The target is a DUF2958 domain-containing protein from bacteria, possibly one domain of a longer chain: MKTDLNMQKNNDSRAEQGSSTARTQECATKTNRLITSELQKRLADYPLYSQDGKHKDALCIAVFYLGNIRWYIMEGQQEGNDFTLYGIVTGLQETEYGYQSVTEMESITYDASEYGLGTLRIEQDKDFKPCTLAEIEDAELQAFLSRLYDKD
The starting design is a 70-residue helical minibinder: QYSYLERRLREAFAHLDVDIDEEEEDRIIEKAMRLYENNPDWSIEVIIIIAILMALLLKLRKRRKQRRRR

Predicted structure:
């Protein structure tokens, strides 16, 4: 069976494509699509509460996204059969710090086939390199950080 | 137009299996309208999808607030 289906697009990357082709092989990950083994190893040094007091200098370890929504992940650890993340979300009604369950994030899907986009899901930005919150180019994030920490 | 976008969004929310109240619905619609104004290159369908995602993701905001920083 040979078709012209070499589109190597992640079907969750943008809200643009109508038809999608599943890759024949995906990178091996642990039991969770969002928490790859590489990310889990990085987060081992950044458990919950480990970056308290760092404000804008806190290190962002990973970014998750769905459309224009971004989760800037600073900390995480396994809790029971789940994994809890801590970070800042932008692109929703409010920019805010918050805890996120990876199981809940992975359960979020939306069938956008009516719009030609297939199924939308939260994904990890695999090209992201860790940097401080201050270095992230997201105007909503930078405005939020300034409101919290630039009191003079 | 704005009345068209608002009508489309309220129809879409009525078909979602998400428990959102009228105030939350109004806030999402207001933000969607601002996104439409601020992003003239985006189609109205993109705006509608973003608004649907905002509605679906509201429950993530309620996760364990008591684990505060400090």
């Amino acid at each position: 069976m040979k078709t012209d289906l070499n589109m190597q697009k992640n079907n969750d990357s943008r809200a643009e494509q109508g038809s999608s082709t599943a890759r024949t092989q995906e990178c091996a990950t642990k039991t969770n699509r969002l928490i790859t083994s590489e990310l889990q190893k990085r987060l081992a040094d950044y458990p919950l509460y480990s970056q308290d007091g760092k404000h804008k200098d806190a290190l962002c370890i990973a970014v998750f996204y769905l459309g224009n929504i971004r989760w800037y992940i600073m900390e995480g650890q396994q809790e029971g059969n789940d994994f809890t993340l801590y970070g800042i979300v932008t692109g929703l009604q409010e920019t805010e710090y918050g805890y996120q369950s990876v199981t809940e994030m992975e359960s979020i899907t939306y069938d956008a086939s009516e719009y030609g986009l297939g199924t939308l899901r939260i994904e990890q930005d695999k090209d992201f390199k860790p940097c401080t919150l201050a270095e992230i180019e997201d105007a909503e994030l930078q405005a939020f950080l300034s409101r919290l920490y630039d009191k003079d | 137009q704005y009345s068209y976008l608002e009508r489309r969004l309220r129809e879409a929310f009525a078909h979602l299996d998400v428990d959102i109240d009228e105030e939350e619905e109004d806030r999402i619609i207001e933000k969607a309208m601002r996104l439409y104004e601020n992003n003239p290159d985006w189609s109205i369908e993109v705006i509608i999808i973003i608004a649907i995602l905002m509605a679906l993701l509201l429950k993530l905001r309620k996760r364990r607030k008591q684990r505060r920083r400090r």

Its third helix carries most of the interface. On that helix, the binder's Leu53, Leu57 and Leu60 lie against the target's Leu66, Trp71, Leu92, Ile108 and Glu104, while Ile52 and Leu56 meet Tyr110, and Glu45 and Ile49 meet Tyr115. The second helix adds Ile28 and Lys31 near the target's Leu92 and Gln93. Toward the binder's arginine-rich tail, Arg61 pairs with the target's Glu96 and Arg67 with Glu79. Every structure and outcome here is computed by a prediction model, not measured in a laboratory, so whether any of these designs truly binds is unknown.

The first trial is Ile28→Leu. For binding to the target, Ile28→Leu is predicted to be strongly detrimental. Ile28 sits on the second helix, against the target's Gln93. With leucine there, the model no longer settles on a reliable placement for the binder, so the new side chain's contacts cannot be read. The two residues are equally greasy and nearly equal in size, and the contacts do not explain so large a loss. The starting design remains the best design so far.

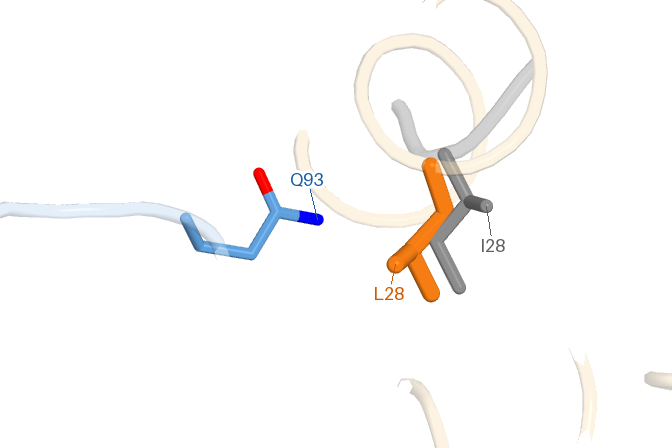
Close-up of Ile28→Leu near the target's Gln93, with the old side chain in gray, the new one in orange and the target's residues in blue. These views use one predicted model apiece and draw its polar contacts as dashes; the discussion ignores those that don't recur across predictions.

The next trial is Glu45→Leu. Introducing Glu45→Leu is predicted to lower binding to the target by a wide margin. Glu45, on the third helix, rests against the target's Tyr115. The swap removes a negative charge and puts a greasy side chain in its place, and the predicted placement becomes unreliable. Losing the charge may matter, but the one contact seen beforehand does not show how. The starting design is still the one to beat.

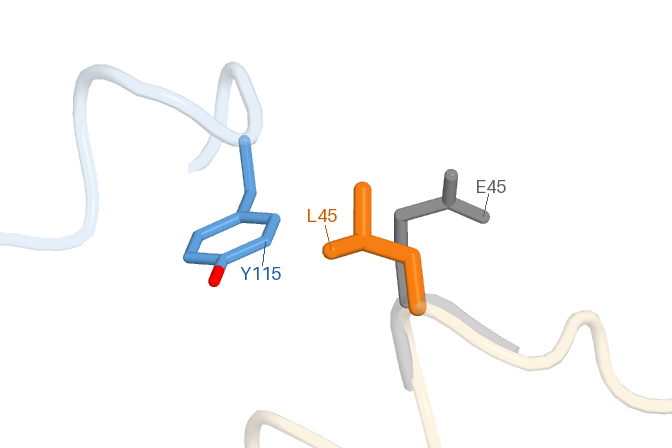
Close-up of Glu45→Leu near the target's Tyr115, with the variant laid onto the earlier design's pose.

Three swaps come together in the third trial, Leu60→Gln + Arg68→Ala + Arg69→Lys. Bottom line on Leu60→Gln + Arg68→Ala + Arg69→Lys: much poorer predicted binding. Beforehand, Leu60 packs against the target's Glu104, Arg68 only grazes Tyr49 and Tyr99, and Arg69 has no lasting contact. Afterward the binder has no dependable placement. Glutamine is polar where leucine is greasy, which may be costly, but with three swaps made at once none can be singled out. Nothing is carried forward.

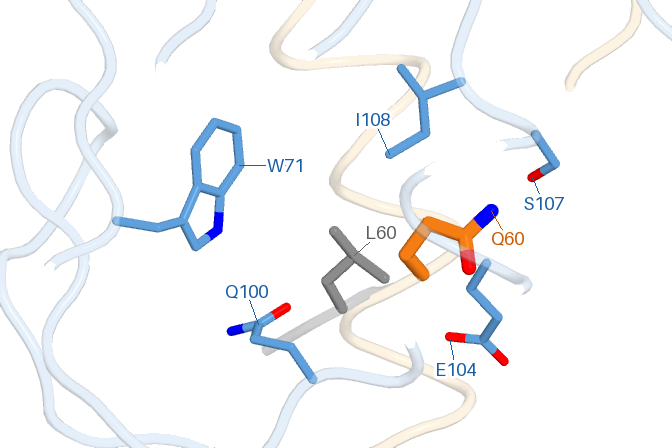
Close-up of Leu60→Gln, with the target's Trp71, Gln100, Glu104, Ser107 and Ile108.

The fourth trial is Lys31→Arg. For binding to the target, Lys31→Arg is predicted to be neutral. On the second helix, Lys31 hydrogen-bonds to the backbone of the target's Leu92, packs against that residue and forms a salt bridge with Glu140. Arginine keeps all three interactions, and the binder's Leu57 also gains contact with Ile69. Both side chains are long and positively charged, which probably explains why so little changes. The starting design keeps its lysine.

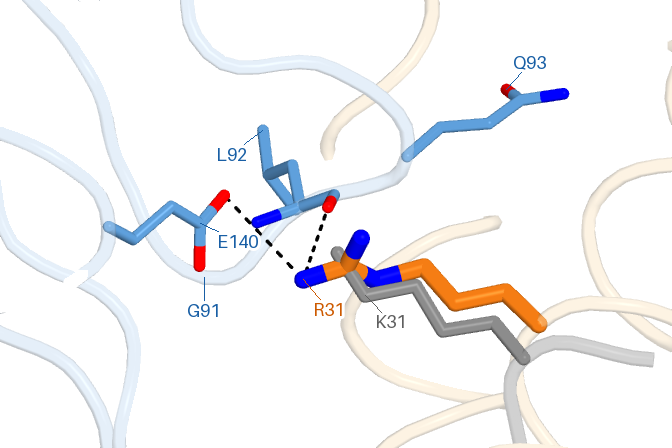
Close-up of Lys31→Arg, with the target's Gly91, Leu92, Gln93 and Glu140.

Next comes Arg63→Met. Introducing Arg63→Met is predicted to leave binding to the target intact. Arg63 is on the third helix, where it packs against the target's Ser101. Methionine turns to Glu104 instead. The binder's Leu60 gains contact with Ile108, while Ile28 loses its contact with Gln93. The gains and losses may roughly cancel, since at this stage Arg63 has no salt bridge to give up. The swap is not kept.

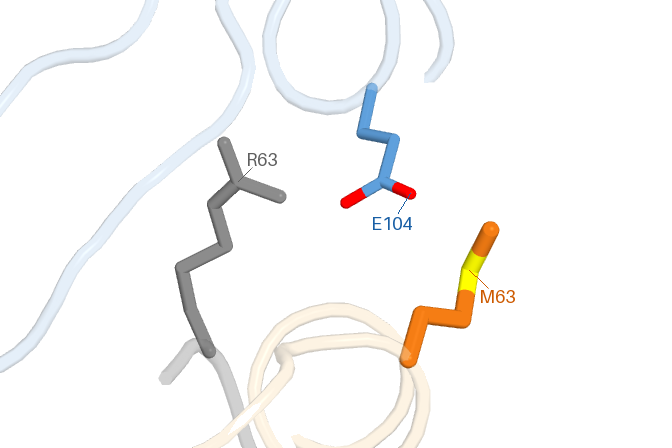
Close-up of Arg63→Met near the target's Glu104, with the old binder laid onto the new pose.

The sixth trial combines Ile52→Trp + Arg69→Gln + Arg70→Tyr. Bottom line on Ile52→Trp + Arg69→Gln + Arg70→Tyr: much poorer predicted binding. Ile52 packs against the target's Tyr110 from the third helix. In the tail, Arg69 has no steady partner and Arg70 barely reaches Asp52. The triple variant loses any trustworthy placement. Tryptophan is far bulkier than isoleucine, and two positive charges disappear from the tail; either could contribute, and the trial cannot separate them. The starting design stands.

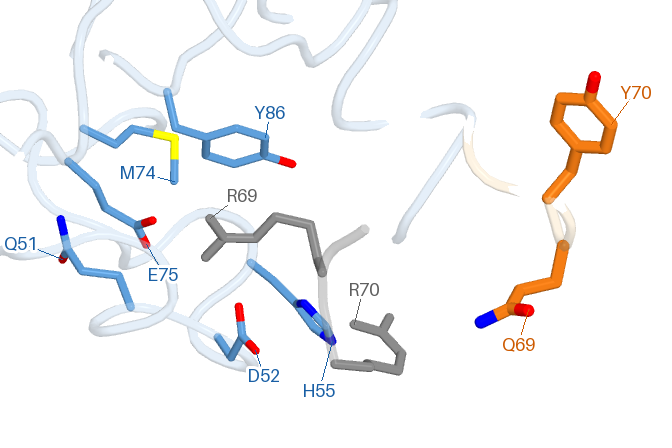
Close-up of Arg70→Tyr and Arg69→Gln, with the target's Gln51, Asp52, His55, Met74, Glu75 and Tyr86, and the variant laid onto the earlier design's pose.

The seventh trial is Arg61→Glu. For binding to the target, Arg61→Glu is predicted to be strongly beneficial. Arg61, on the third helix, forms a salt bridge with the target's Glu96, and the swap replaces it with a negative charge close to Glu94. That looks unfavorable by itself. Nearby, however, the binder's Lys65 now forms salt bridges with both Glu94 and Glu96, and Arg64 packs against Val89. These new contacts may more than repay the lost one, even though Ile28 gives up Gln93 and Lys31 its hydrogen bond to the backbone of Leu92. The design with Glu61 becomes the best design so far.

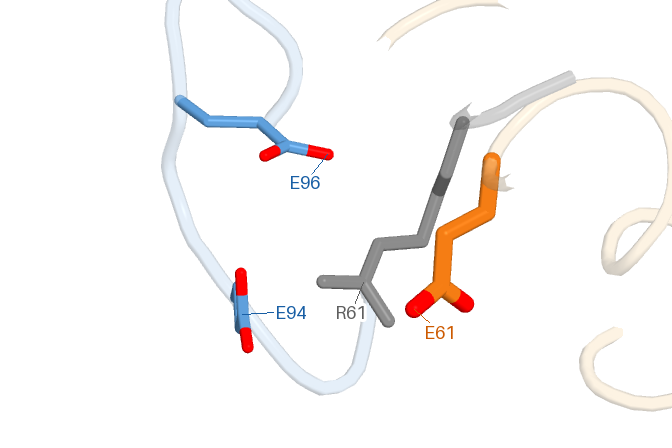
Close-up of Arg61→Glu, with the target's Glu94 and Glu96.

On that design, the eighth trial is Ile48→Val. Introducing Ile48→Val is predicted to lower binding to the target. Ile48 lies on the third helix and makes only marginal contact with the target's Tyr115, and valine does the same. The binder's Lys31 even gains contact with Gln93. Valine is slightly smaller than isoleucine, but nothing at the interface accounts for the decline. Isoleucine stays at 48.

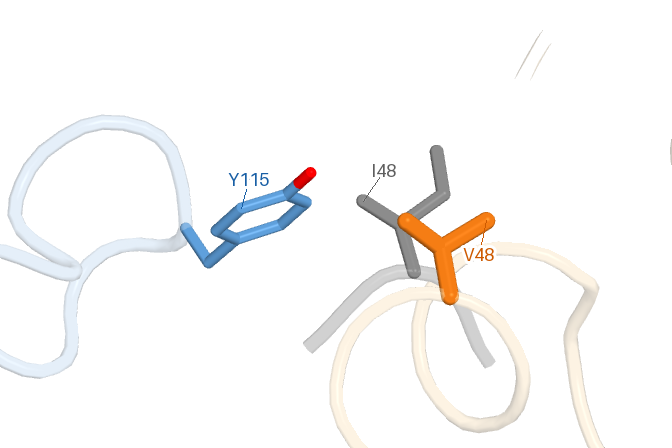
Close-up of Ile48→Val near the target's Tyr115.

The ninth trial joins Arg8→Phe + Ile52→Leu + Arg63→Asn. Bottom line on Arg8→Phe + Ile52→Leu + Arg63→Asn: much poorer predicted binding. In the best design so far, Arg8 on the first helix just touches the target's Tyr115, Ile52 packs against Tyr110, and Arg63 packs against Glu104 and forms a salt bridge with it. The variant has no reliable placement. Asparagine cannot supply the positive charge for that salt bridge, a plausible part of the loss, though the other two swaps may share in it. All three are dropped.

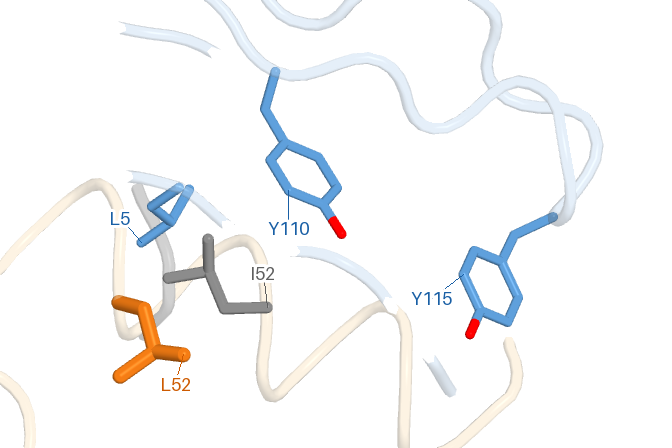
Close-up of Ile52→Leu, with the target's Leu5, Tyr110 and Tyr115.

The tenth trial is Arg63→Glu. For binding to the target, Arg63→Glu is predicted to be strongly detrimental. The arginine's salt bridge with the target's Glu104 disappears, and Glu63 finds no steady partner. The whole binder shifts: Glu24 and Arg27 gain contacts with Gln93, but Ile52 and Leu56 lose Tyr110, and Leu57 loses Leu92. Putting a negative charge where the target already has one is a likely cause. Arginine stays at 63.

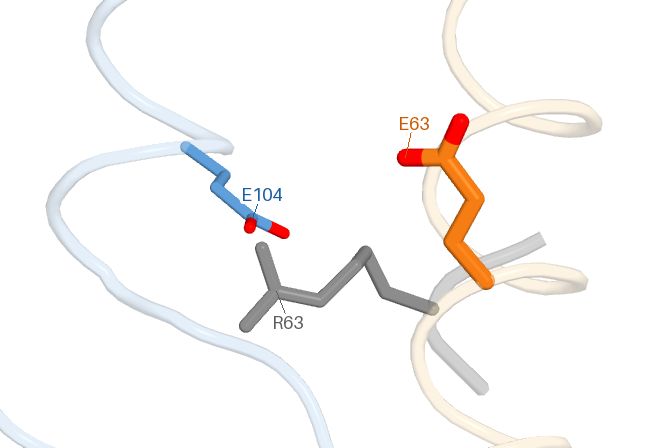
Close-up of Arg63→Glu near the target's Glu104.

Next is Lys59→Val. Introducing Lys59→Val is predicted to lower binding to the target by a wide margin. Lys59 is on the third helix but has no steady contact with the target, and with valine the binder's placement can no longer be trusted. A charged side chain gives way to a greasy one, yet the contacts offer no explanation for the size of the drop. Lysine is retained.

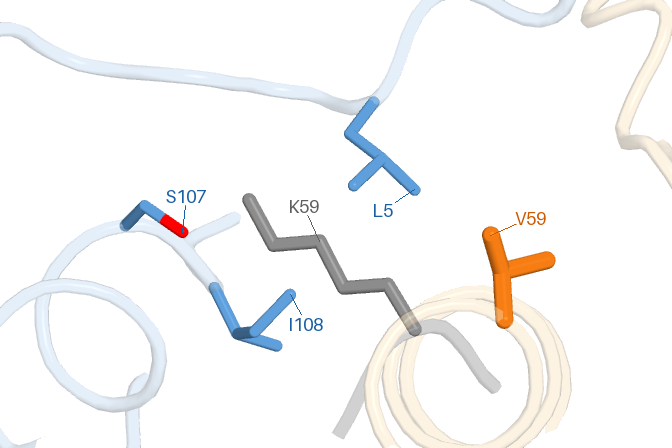
Close-up of Lys59→Val, with the target's Leu5, Ser107 and Ile108.

The twelfth trial is Leu53→Trp. Bottom line on Leu53→Trp: much poorer predicted binding. Leu53, on the third helix, packs against the target's Leu66. Tryptophan keeps that contact and adds Gly67 and Leu120, while the binder's Ile49 gains Leu117. More contact does not bring a better result here; the larger side chain may crowd its surroundings, though the contacts do not prove it. Leucine stays.

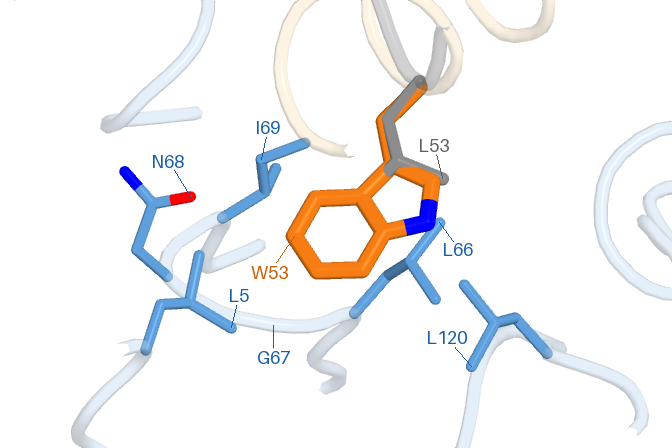
Close-up of Leu53→Trp, with the target's Leu5, Leu66, Gly67, Asn68, Ile69 and Leu120.

The thirteenth trial is Val46→Glu. For binding to the target, Val46→Glu is predicted to be beneficial. Val46, on the third helix, has no steady contact with the target. Glutamate hydrogen-bonds to the backbone of the target's Lys2 and packs against Lys2 and Leu5. Elsewhere in the binder, Trp42 and Ile50 gain contact with Met1, and Leu60 with Gln100. A polar, negatively charged side chain probably suits this spot beside a lysine better than valine does. Glu46 joins Glu61 in the best design so far.

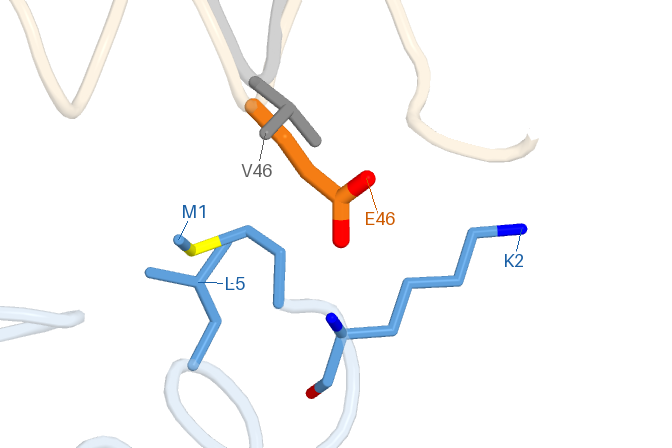
Close-up of Val46→Glu, with the target's Met1, Lys2 and Leu5.

The fourteenth trial is Arg8→Leu. Introducing Arg8→Leu is predicted to leave binding to the target intact. Arg8, on the first helix, only brushes the target's Tyr115, and leucine has no steady contact at all. With so little contact to lose, a small effect is unsurprising. The best design so far keeps its arginine.

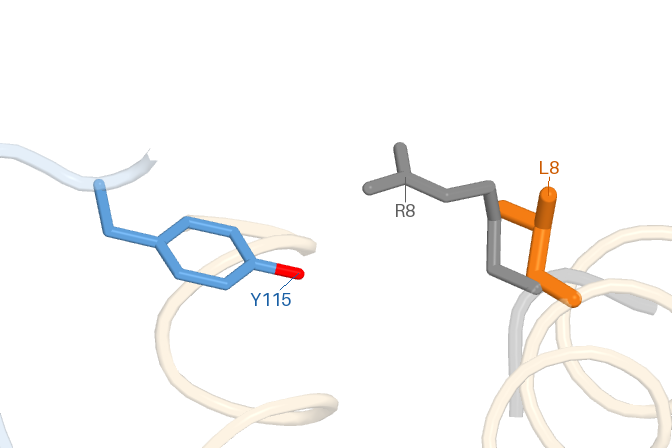
Close-up of Arg8→Leu near the target's Tyr115.

Next is Trp42→Tyr. Bottom line on Trp42→Tyr: predicted binding is unaffected. Trp42 sits in the loop before the third helix and packs against the target's Met1. Tyrosine does likewise. Both are large and aromatic, which may be all this contact needs. Tryptophan remains.

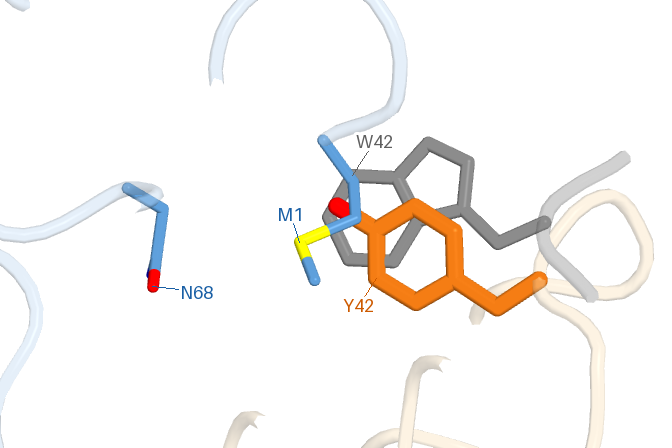
Close-up of Trp42→Tyr, with the target's Met1 and Asn68.

The sixteenth trial is Arg63→Lys. For binding to the target, Arg63→Lys is predicted to be neutral. Lysine keeps both the packing and the salt bridge with the target's Glu104. The binder's Leu57 loses contact with Ile69, and the backbone of Leu60 loses its hydrogen bond to Gln100, with no clear penalty. The preserved positive charge is the likely reason. The swap is not carried forward.

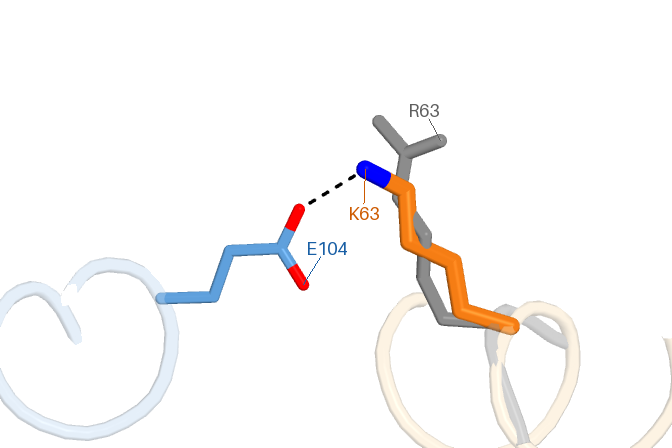
Close-up of Arg63→Lys near the target's Glu104.

The seventeenth trial makes three swaps, Lys31→Arg + Ala51→Gly + Met54→Ala. Introducing Lys31→Arg + Ala51→Gly + Met54→Ala is predicted to raise binding to the target. Lys31 now barely touches the target's Leu92 and Gln93, whereas Arg31 hydrogen-bonds to Gln93 and to the backbone of Gly91 and Leu92, and packs against Leu92 and Gln93. The backbone of the binder's Arg27 also gains a hydrogen bond to Gln93. Residue 51 has no steady contact before or after, and Ala54 merely grazes Leu92, where Met54 packed. The new arginine contacts may help, but Lys31→Arg alone was neutral in the starting design, so the credit belongs to the set. All three swaps are carried forward.

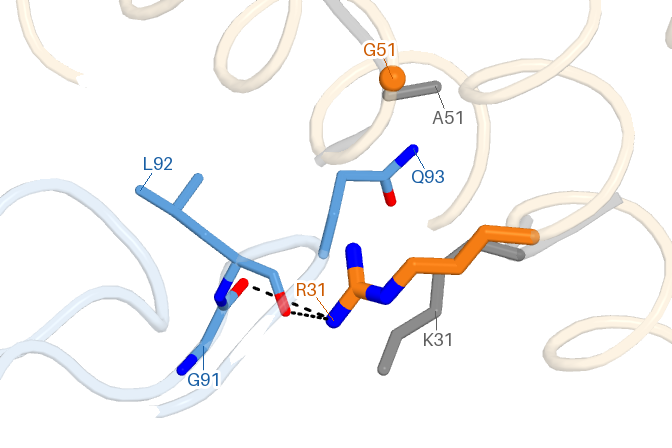
Close-up of Lys31→Arg and Ala51→Gly, with the target's Gly91, Leu92 and Gln93.

The overall best is this last design, with Arg31, Glu46, Gly51, Ala54 and Glu61, and it is predicted to bind far better than the start: QYSYLERRLREAFAHLDVDIDEEEEDRIIERAMRLYENNPDWSIEEIIIIGILAALLLKLEKRRKQRRRR

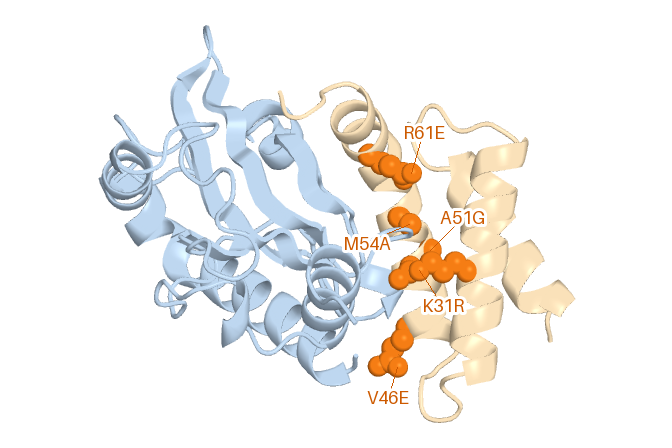
The whole final complex, with the target in pale blue, the binder in pale orange, and the side chains that differ from the start as orange spheres.

What the predictions favor for this target is, first, a greasy third helix of the right shape. Leu53, Leu57 and Leu60 cover the target's Leu66, Ile69, Trp71, Leu92 and Ile108, while Ile52 and Leu56 meet Tyr110. Tryptophan at 53 is predicted to be costly despite its extra contacts, so bulk is no safe route to improvement. Glutamine at 60, and tryptophan or leucine at 52, appear only in failed combinations, which argues for caution rather than a firm rule.

Around that core, charge needs to match the target locally. Position 63 faces Glu104 and favors arginine or lysine; glutamate is predicted to be harmful, while methionine was tolerated in the starting design, before the salt bridge formed. Lys65 pairs with Glu94 and Glu96, and in the final design Arg64 also pairs with Glu96, while Arg67 pairs with Glu79 and Arg69 with Asp52 and Glu75. Glutamate at 61 shows that not every position near an acidic patch needs a positive charge, provided its neighbors can supply one. At 46, beside Lys2, glutamate is favored over valine.

At the edges, position 42 accepts either tryptophan or tyrosine against Met1, and position 8 tolerates leucine. Arginine at 31 can reach Gly91, Leu92 and Gln93, though its benefit is seen only together with glycine at 51 and alanine at 54. Finally, Ile28, Glu45, Ile48 and Lys59 are best left alone: each single swap tried there is predicted to weaken binding, for reasons the contacts do not reveal.